A binder for this site has to cover a patch of mixed chemistry on a helical surface. The target is a four-helix bundle protein from Muribaculaceae. Its hydrophobic Met80, Phe98 and Leu99 lie beside the small Gly95, Ala102 and Gly106, among charged residues such as Asp96, Asp103 and Arg113. The problem is to bury the nonpolar surface while leaving the polar groups with partners or access to water. None of the binders described here has been made or assayed, and all structures and binding effects are computed.

Target sequence: MLTEDLKIYRSMYNLTRLIIQARNQFDKTFKYVVGDKLVERAMLCLALIHYANEDRRKGAREEHLAKFLMEFDIFKTYIMVCRDERQFKRESLLGDVFLGVADVEGQATAWRRSASRKPESQ

Starting binder, a 63-residue minibinder: MELESFIKKAAKFLKSRYFDGDGDEDEAIEALIKVVSWVFPGFPDISKRAKEILKELIERLRA

This is the structural model for those sequences.
Amino acid sequence: MLTEDLKIYRSMYNLTRLIIQARNQFDKTFKYVVGDKLVERAMLCLALIHYANEDRRKGAREEHLAKFLMEFDIFKTYIMVCRDERQFKRESLLGDVFLGVADVEGQATAWRRSASRKPESQ
Amino acid sequence: MELESFIKKAAKFLKSRYFDGDGDEDEAIEALIKVVSWVFPGFPDISKRAKEILKELIERLRA
């Protein structure tokens, strides 16, 4: 299955688009110091979904999903730092970001659980 | 951002993405409740209360 056909990949891609949109509204100095880092974290999470889909080796999918969830937690921390610094200027956009976080994390958790129950001898 | 505003947004998202009785909807609701606890950490019963409100709003939107 192509990565772009995965529901979680499309959800994370949309979340990344929301993060870029939000970063463009950050205060100037914060945008280039922290906002760019936030976008980089989102893009890393998107790439890790690709690796979880592409790597067919035994045990690899669960390992990639564990790494994804760890990096996703760091990404969430960056979101909260930006929120605490009042950088999310539009309440509706911040709400969409939080909704996207829930959507992606729920799917990643379920996918990892499924990968744990079916050893990669497939 | 206010809890009620987020819950309304979540209900519209779930209604547009899932059908009534969809097993995936229940899983999405649980994930959304985890985010509520993450975003609004000062309230010990917030997860249960948010879940009840969210399900009620979805039901109304489907009526």

The binder meets the target mainly through its first two helices. All mutations are in the binder, and each design is compared with the parent sequence, meaning the best one found up to that point.

The first design, Phe6His, alters a helix 1 ring that rests against target Phe98 and Leu99. The modelled interaction gets much weaker, and no reliable binding mode emerges. Histidine is smaller and more polar than phenylalanine, and probably a poor partner for two hydrocarbon side chains.

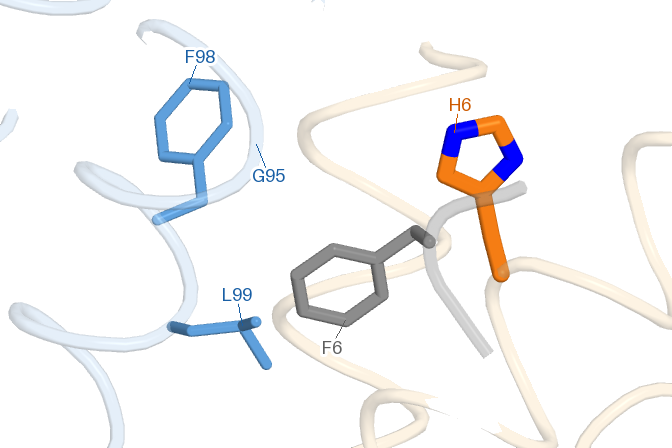
Phe6His beside target Gly95, Phe98 and Leu99, with the old side chain in gray, the new one in orange and target residues in blue. The close-ups each come from a single predicted structure, whose polar contacts are dashed; the text follows the consensus of the predictions, so the two can differ.

Asp22Leu replaces a loop residue that has no persistent contact with the target. This design scores below the parent sequence. Leucine reaches target Gln107, and binder Met1 picks up target Leu94, so the contacts do not explain the loss. An exposed loop may simply accommodate aspartate better than a hydrophobic group.

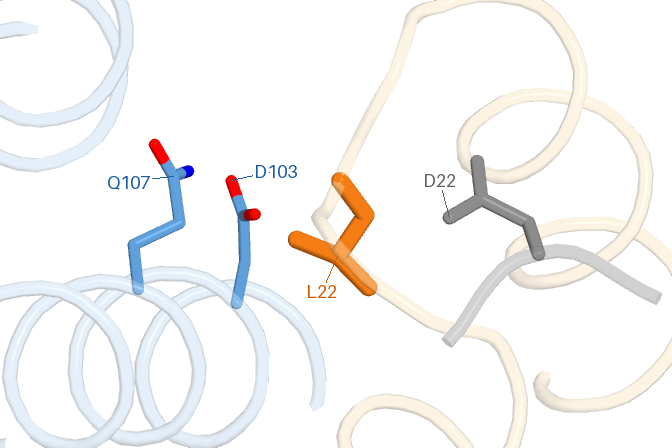
Asp22Leu near target Asp103 and Gln107, with the old binder overlaid on the new pose.

Glu2Asp/Phe13His/Arg17Asn changes three positions at once. Glu2 only grazes target Glu91, while Phe13 lies against target Leu99 and Asp103. Arg17 forms a salt bridge with target Asp103 and a hydrogen bond with target Ser11, but also sits close to the like charge of target Lys7. The combination is expected to enhance affinity and becomes the parent sequence.

His13 keeps both neighbors of the old ring and adds a hydrogen bond to target Asp103, whereas Asp2 and Asn17 make no lasting contact. Binder Tyr18 now touches target Asp103 and hydrogen-bonds to target Gln107, although Met1 leaves target Phe98. A polar ring beside the carboxylate and relief of charge repulsion are both plausible benefits, but no single mutation can be credited.

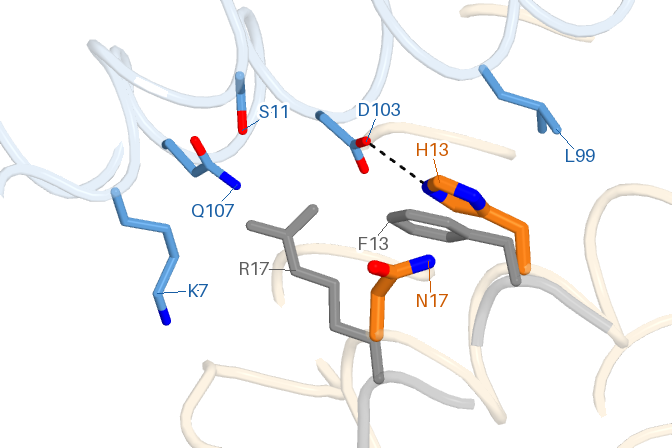
Phe13His and Arg17Asn with target Lys7, Ser11, Leu99, Asp103 and Gln107.

Gly23Tyr puts a ring at the start of helix 2, where glycine makes no regular target contact. The result is expected to be a weaker binder. Tyr23 hydrogen-bonds to target Asp103 and touches target Gln107, while binder Tyr18 loses its interactions with both. The new ring appears to compete with the existing one for the same partners.

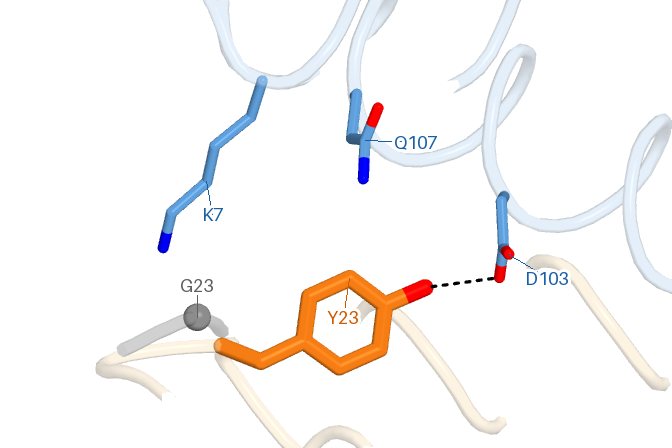
Gly23Tyr with target Lys7, Asp103 and Gln107.

Gly23Trp places a larger ring at that same noncontacting position. The mutation is computed to be strongly unfavorable. Tryptophan lies against target Asp103 and Gly106, and binder Tyr18 again loses its hydrogen bond to target Gln107. Both aromatic replacements suggest that bulk here disturbs Tyr18, and glycine's backbone freedom may matter too.

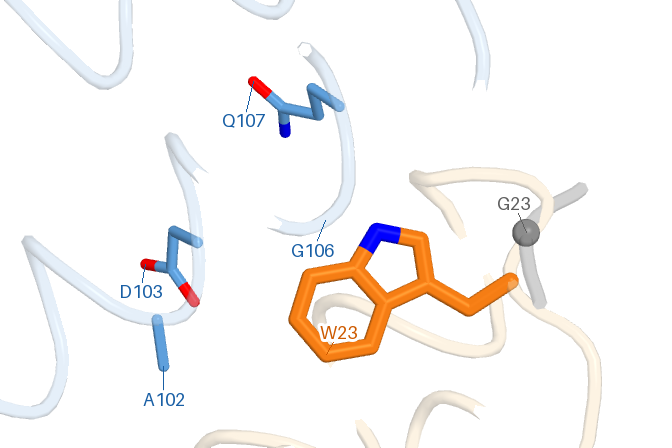
Gly23Trp with target Ala102, Asp103, Gly106 and Gln107, the old binder superimposed on the new pose.

His13Tyr/Tyr18Val/Gly21Pro involves two binder residues that hydrogen-bond to target Asp103. His13 also touches target Leu99, Tyr18 also bonds to target Gln107, and the loop residue Gly21 has no steady partner. The design scores far below the parent sequence, and its placement on the target is uncertain. Valine cannot supply tyrosine's hydrogen bonds and proline restricts the loop, but the three effects cannot be separated here.

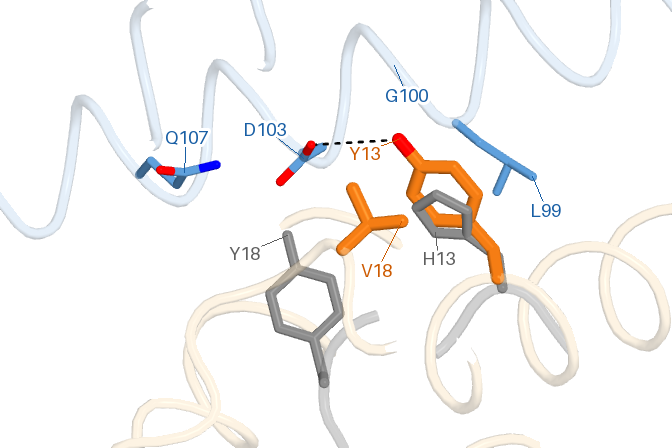
His13Tyr and Tyr18Val with target Leu99, Gly100, Asp103 and Gln107.

In Tyr18Phe/Glu27Ala/Leu32Arg, the residues replaced are the tyrosine bonded to target Asp103 and Gln107, a glutamate that touches target Gly106 and pairs with target Arg113, and a leucine against target Ala102. Affinity is expected to fall sharply. No dependable complex is predicted. The design removes a hydroxyl, deletes a salt bridge and puts a charge at a nonpolar contact, any of which could be responsible.

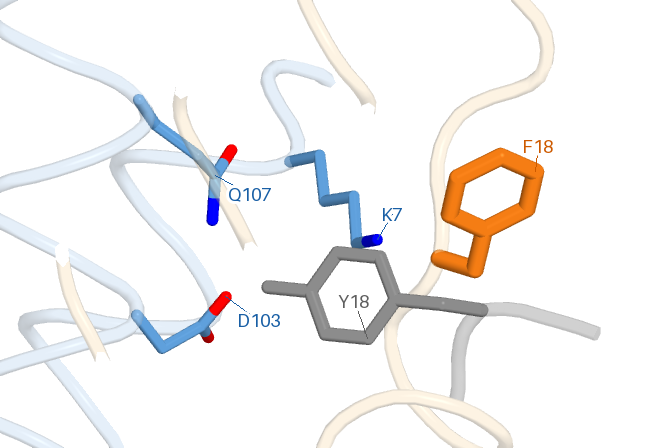
Tyr18Phe with target Lys7, Asp103 and Gln107.

Ala31Leu enlarges a helix 2 residue facing target Ala102. The modelled interaction becomes far weaker. Leucine still touches that alanine, but the binder shifts. Some contacts form, including a salt bridge from binder Lys34 to target Glu105, while Phe6 loses target Phe98 and both Met1 and Lys9 lose target Gly95. The helices probably approach too closely here to admit leucine.

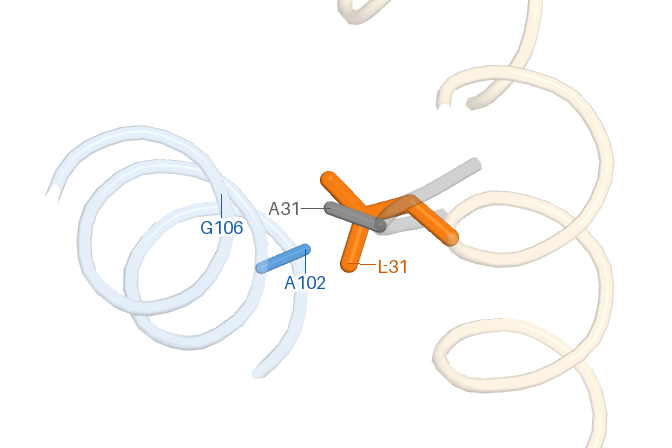
Ala31Leu with target Ala102 and Gly106.

Ser16Glu changes a helix 1 residue that makes no sustained contact with the target. The design scores above the parent sequence and takes its place. Glutamate makes no such contact either, so the interface offers no direct explanation. Its greater helix propensity may help to stabilize the binder.

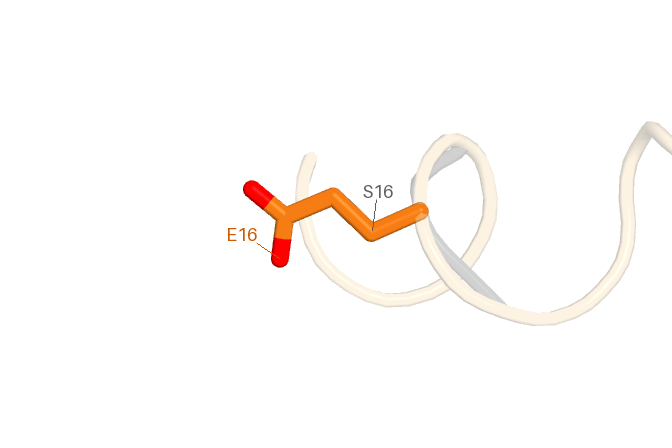
Ser16Glu, with no target residue near enough to be drawn.

Ala31Pro returns to the alanine opposite target Ala102. This mutation is expected to reduce affinity. Proline keeps that contact and adds target Gly106, and binder Phe6 gains target Gly95, but the salt bridge between binder Glu27 and target Arg113 disappears. Proline lacks the amide hydrogen needed within a helix and may distort this closely fitted segment.

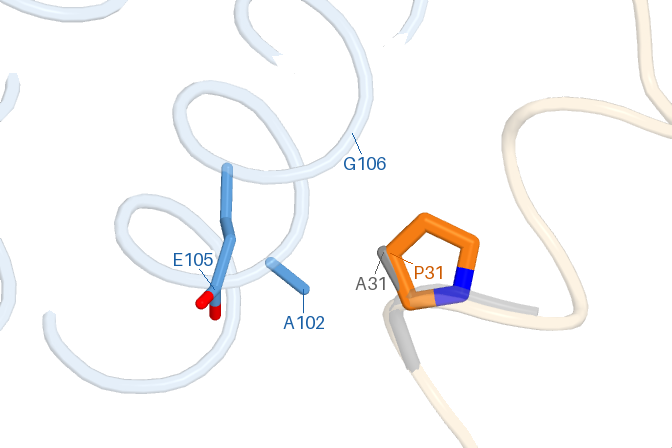
Ala31Pro with target Ala102, Glu105 and Gly106.

Trp38Arg exchanges a large helix 2 ring that touches target Lys76, Met80, Phe98 and Val101. The modelled interaction gets stronger, and the mutation is carried forward. Arginine retains only target Met80, presumably through its aliphatic stem. Elsewhere, binder Asp22 forms a salt bridge with target Lys7, Asp24 meets target Gln107 and Phe6 meets target Gly95, while Met1 loses target Gly95 and Val35 loses target Ala102. The local contacts do not account for the gain, though a flexible side chain may let the rest of the binder settle better.

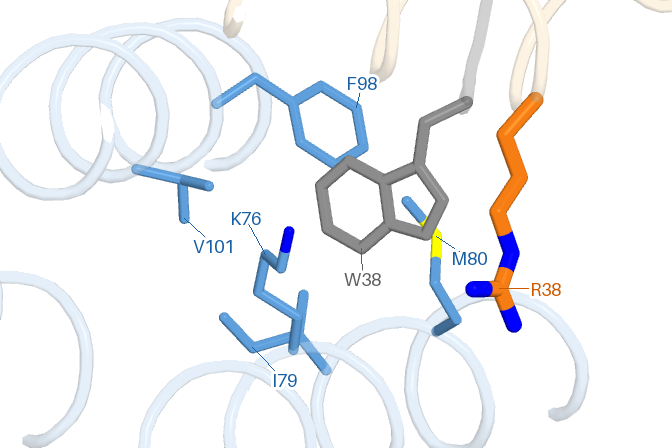
Trp38Arg with target Lys76, Ile79, Met80, Phe98 and Val101.

Tyr18Val/Gly21Pro/Ala31Leu replaces the tyrosine bonded to target Asp103 and Gln107, the noncontacting loop glycine, and the alanine that now touches target Ala102 and Glu105. This is expected to be a much weaker binder. Val18 touches target Asp103 without hydrogen bonding, Pro21 finds no partner, and Leu31 only brushes target Ala102. The binder moves, giving Arg38 new contacts but pulling Phe6 from target Phe98 and Lys9 from target Gly95 and Asp96. The movement resembles that seen with Ala31Leu alone, although all three mutations may contribute.

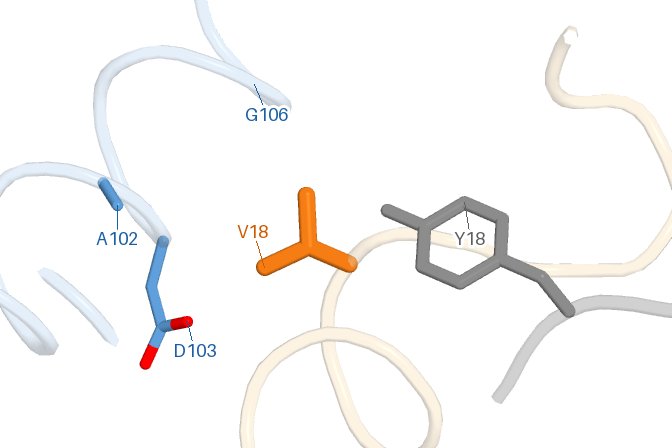
Tyr18Val with target Ala102, Asp103 and Gly106, the old binder overlaid on the new pose.

Tyr18Val/Gly21Pro/Ile58Leu joins the same two loop mutations to one in helix 3. Of the original residues, only Tyr18 engages the target, at Asp103 and Gln107. The combination is computed to be highly unfavorable and yields no well-defined binding mode. The loop changes are likelier causes than the conservative Ile58Leu, but this design does not isolate them.

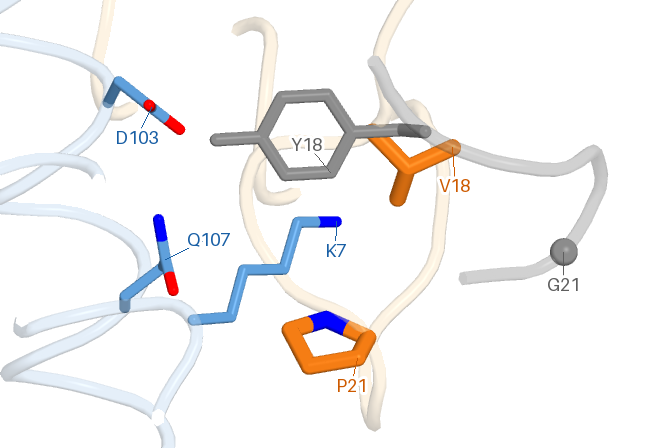
Tyr18Val and Gly21Pro with target Lys7, Asp103 and Gln107.

Gly21Pro is next made alone, at a glycine with no stable target contact. It scores well below the parent sequence. Proline does not engage the target either, yet three helix 2 interactions vanish: Asp24 with target Gln107, Glu27 with target Thr109, and the Lys34 salt bridge with target Glu105. The loop probably needs a backbone conformation open to glycine in order to position that helix.

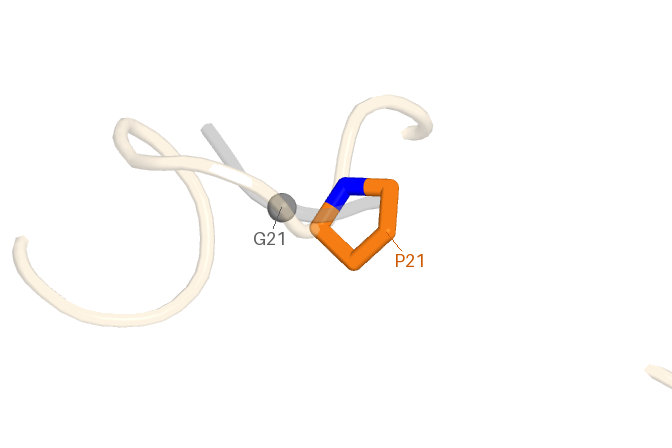
Gly21Pro, with no target residue close enough to show.

Phe6Tyr adds a hydroxyl to the ring lying against target Gly95, Phe98 and Leu99. A large reduction in affinity is expected, and the binder has no convincing placement. Together with Phe6His, this suggests that the site disfavors polar atoms on the ring. The hydroxyl may also lack room.

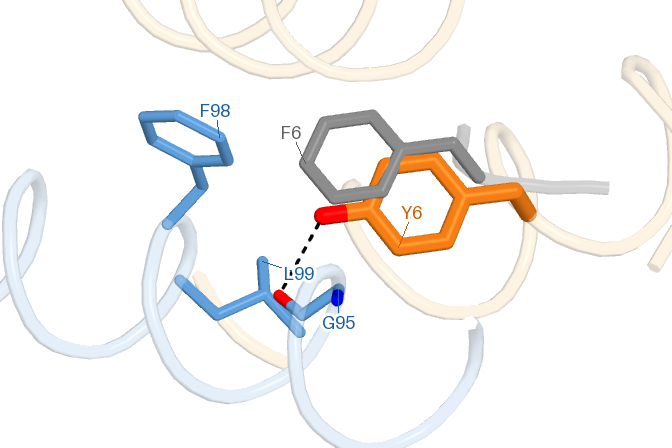
Phe6Tyr with target Gly95, Phe98 and Leu99.

Tyr18Val by itself replaces the loop residue that hydrogen-bonds to target Asp103 and Gln107. The modelled interaction weakens greatly, leaving no trustworthy complex. Valine has neither the reach nor the hydroxyl of tyrosine, which likely explains the loss. This mutation and Gly21Pro are thus each damaging enough to account for the poor predictions when they appear together.

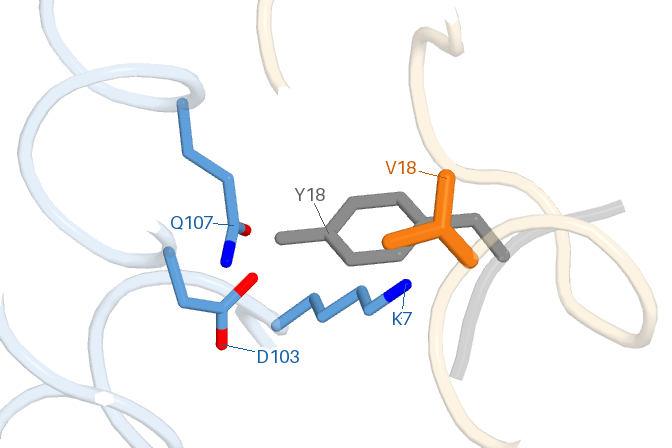
Tyr18Val with target Lys7, Asp103 and Gln107.

Ala31Leu is now made alone in the parent sequence carrying Glu16 and Arg38, where the alanine touches target Ala102 and Glu105. The design scores far below that parent. Leucine keeps only target Ala102, and the binder is displaced. Val35 and Arg38 gain contacts, but Phe6 loses target Phe98, and Lys9 loses target Gly95 and Asp96. The recurrence in a second background supports a size limit at position 31.

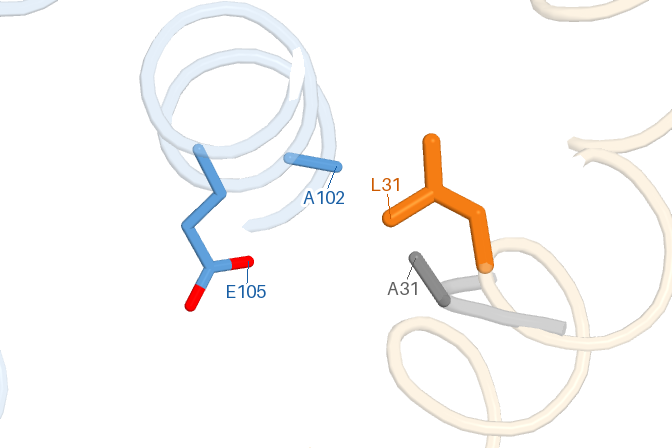
Ala31Leu with target Ala102 and Glu105, the old binder superimposed on the new pose.

Leu54Lys alters a helix 3 residue with no consistent target contact. The mutation is computed to be very unfavorable. Lysine also stays clear of the target, so the contacts give no reason. Leucine may belong to the binder's own hydrophobic core, where a charge would destabilize the fold.

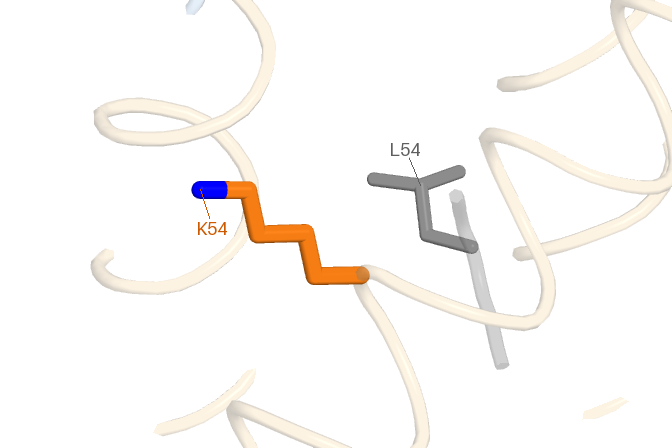
Leu54Lys with the old binder overlaid on the new pose and no target residue near enough to draw.

The best design overall is Glu2Asp/Phe13His/Ser16Glu/Arg17Asn/Trp38Arg. It is expected to be a much stronger binder than the starting sequence, and its interface is predicted with confidence.

Its sequence: MDLESFIKKAAKHLKENYFDGDGDEDEAIEALIKVVSRVFPGFPDISKRAKEILKELIERLRA

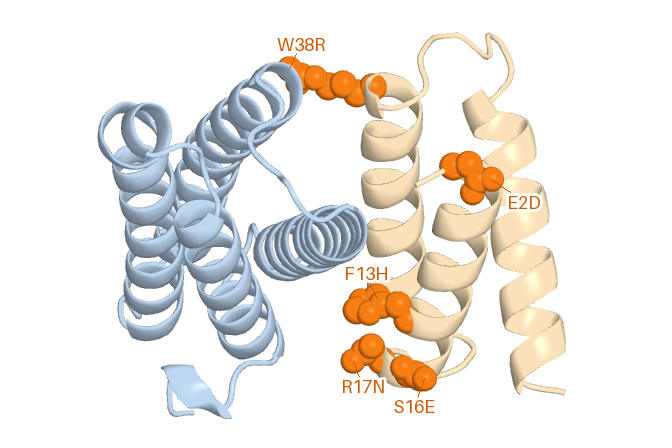
The whole final complex, with the target in pale blue, the binder in pale orange and side chains that differ from the start as orange spheres.

The predictions favor a binder with a nonpolar anchor, a closely fitted helix and polar partners for target Asp103 and Gln107. The anchor is Phe6, a ring without polar atoms set against target Gly95, Phe98 and Leu99. Binder Val35 and Val39 extend the cover over target Phe98, and Leu32 meets target Ala102. Position 31, also facing that alanine, favors a small residue compatible with a helix. At position 38, flexible arginine is preferred to tryptophan despite its smaller footprint.

On the polar side, the predictions favor tyrosine at position 18, bonded to target Asp103 and Gln107. His13 also bonds to target Asp103, although its contribution is not isolated. Salt bridges border the modelled interface, joining binder Lys9 to target Asp96, Asp22 and Asp24 to target Lys7, Glu27 to target Arg113, and Lys34 to target Glu105. Away from direct contact, glutamate is preferred to serine at 16. The changes to avoid are polar rings at 6, valine at 18, proline at 21 or 31, leucine at 22 or 31, aromatic bulk at 23 and lysine at 54.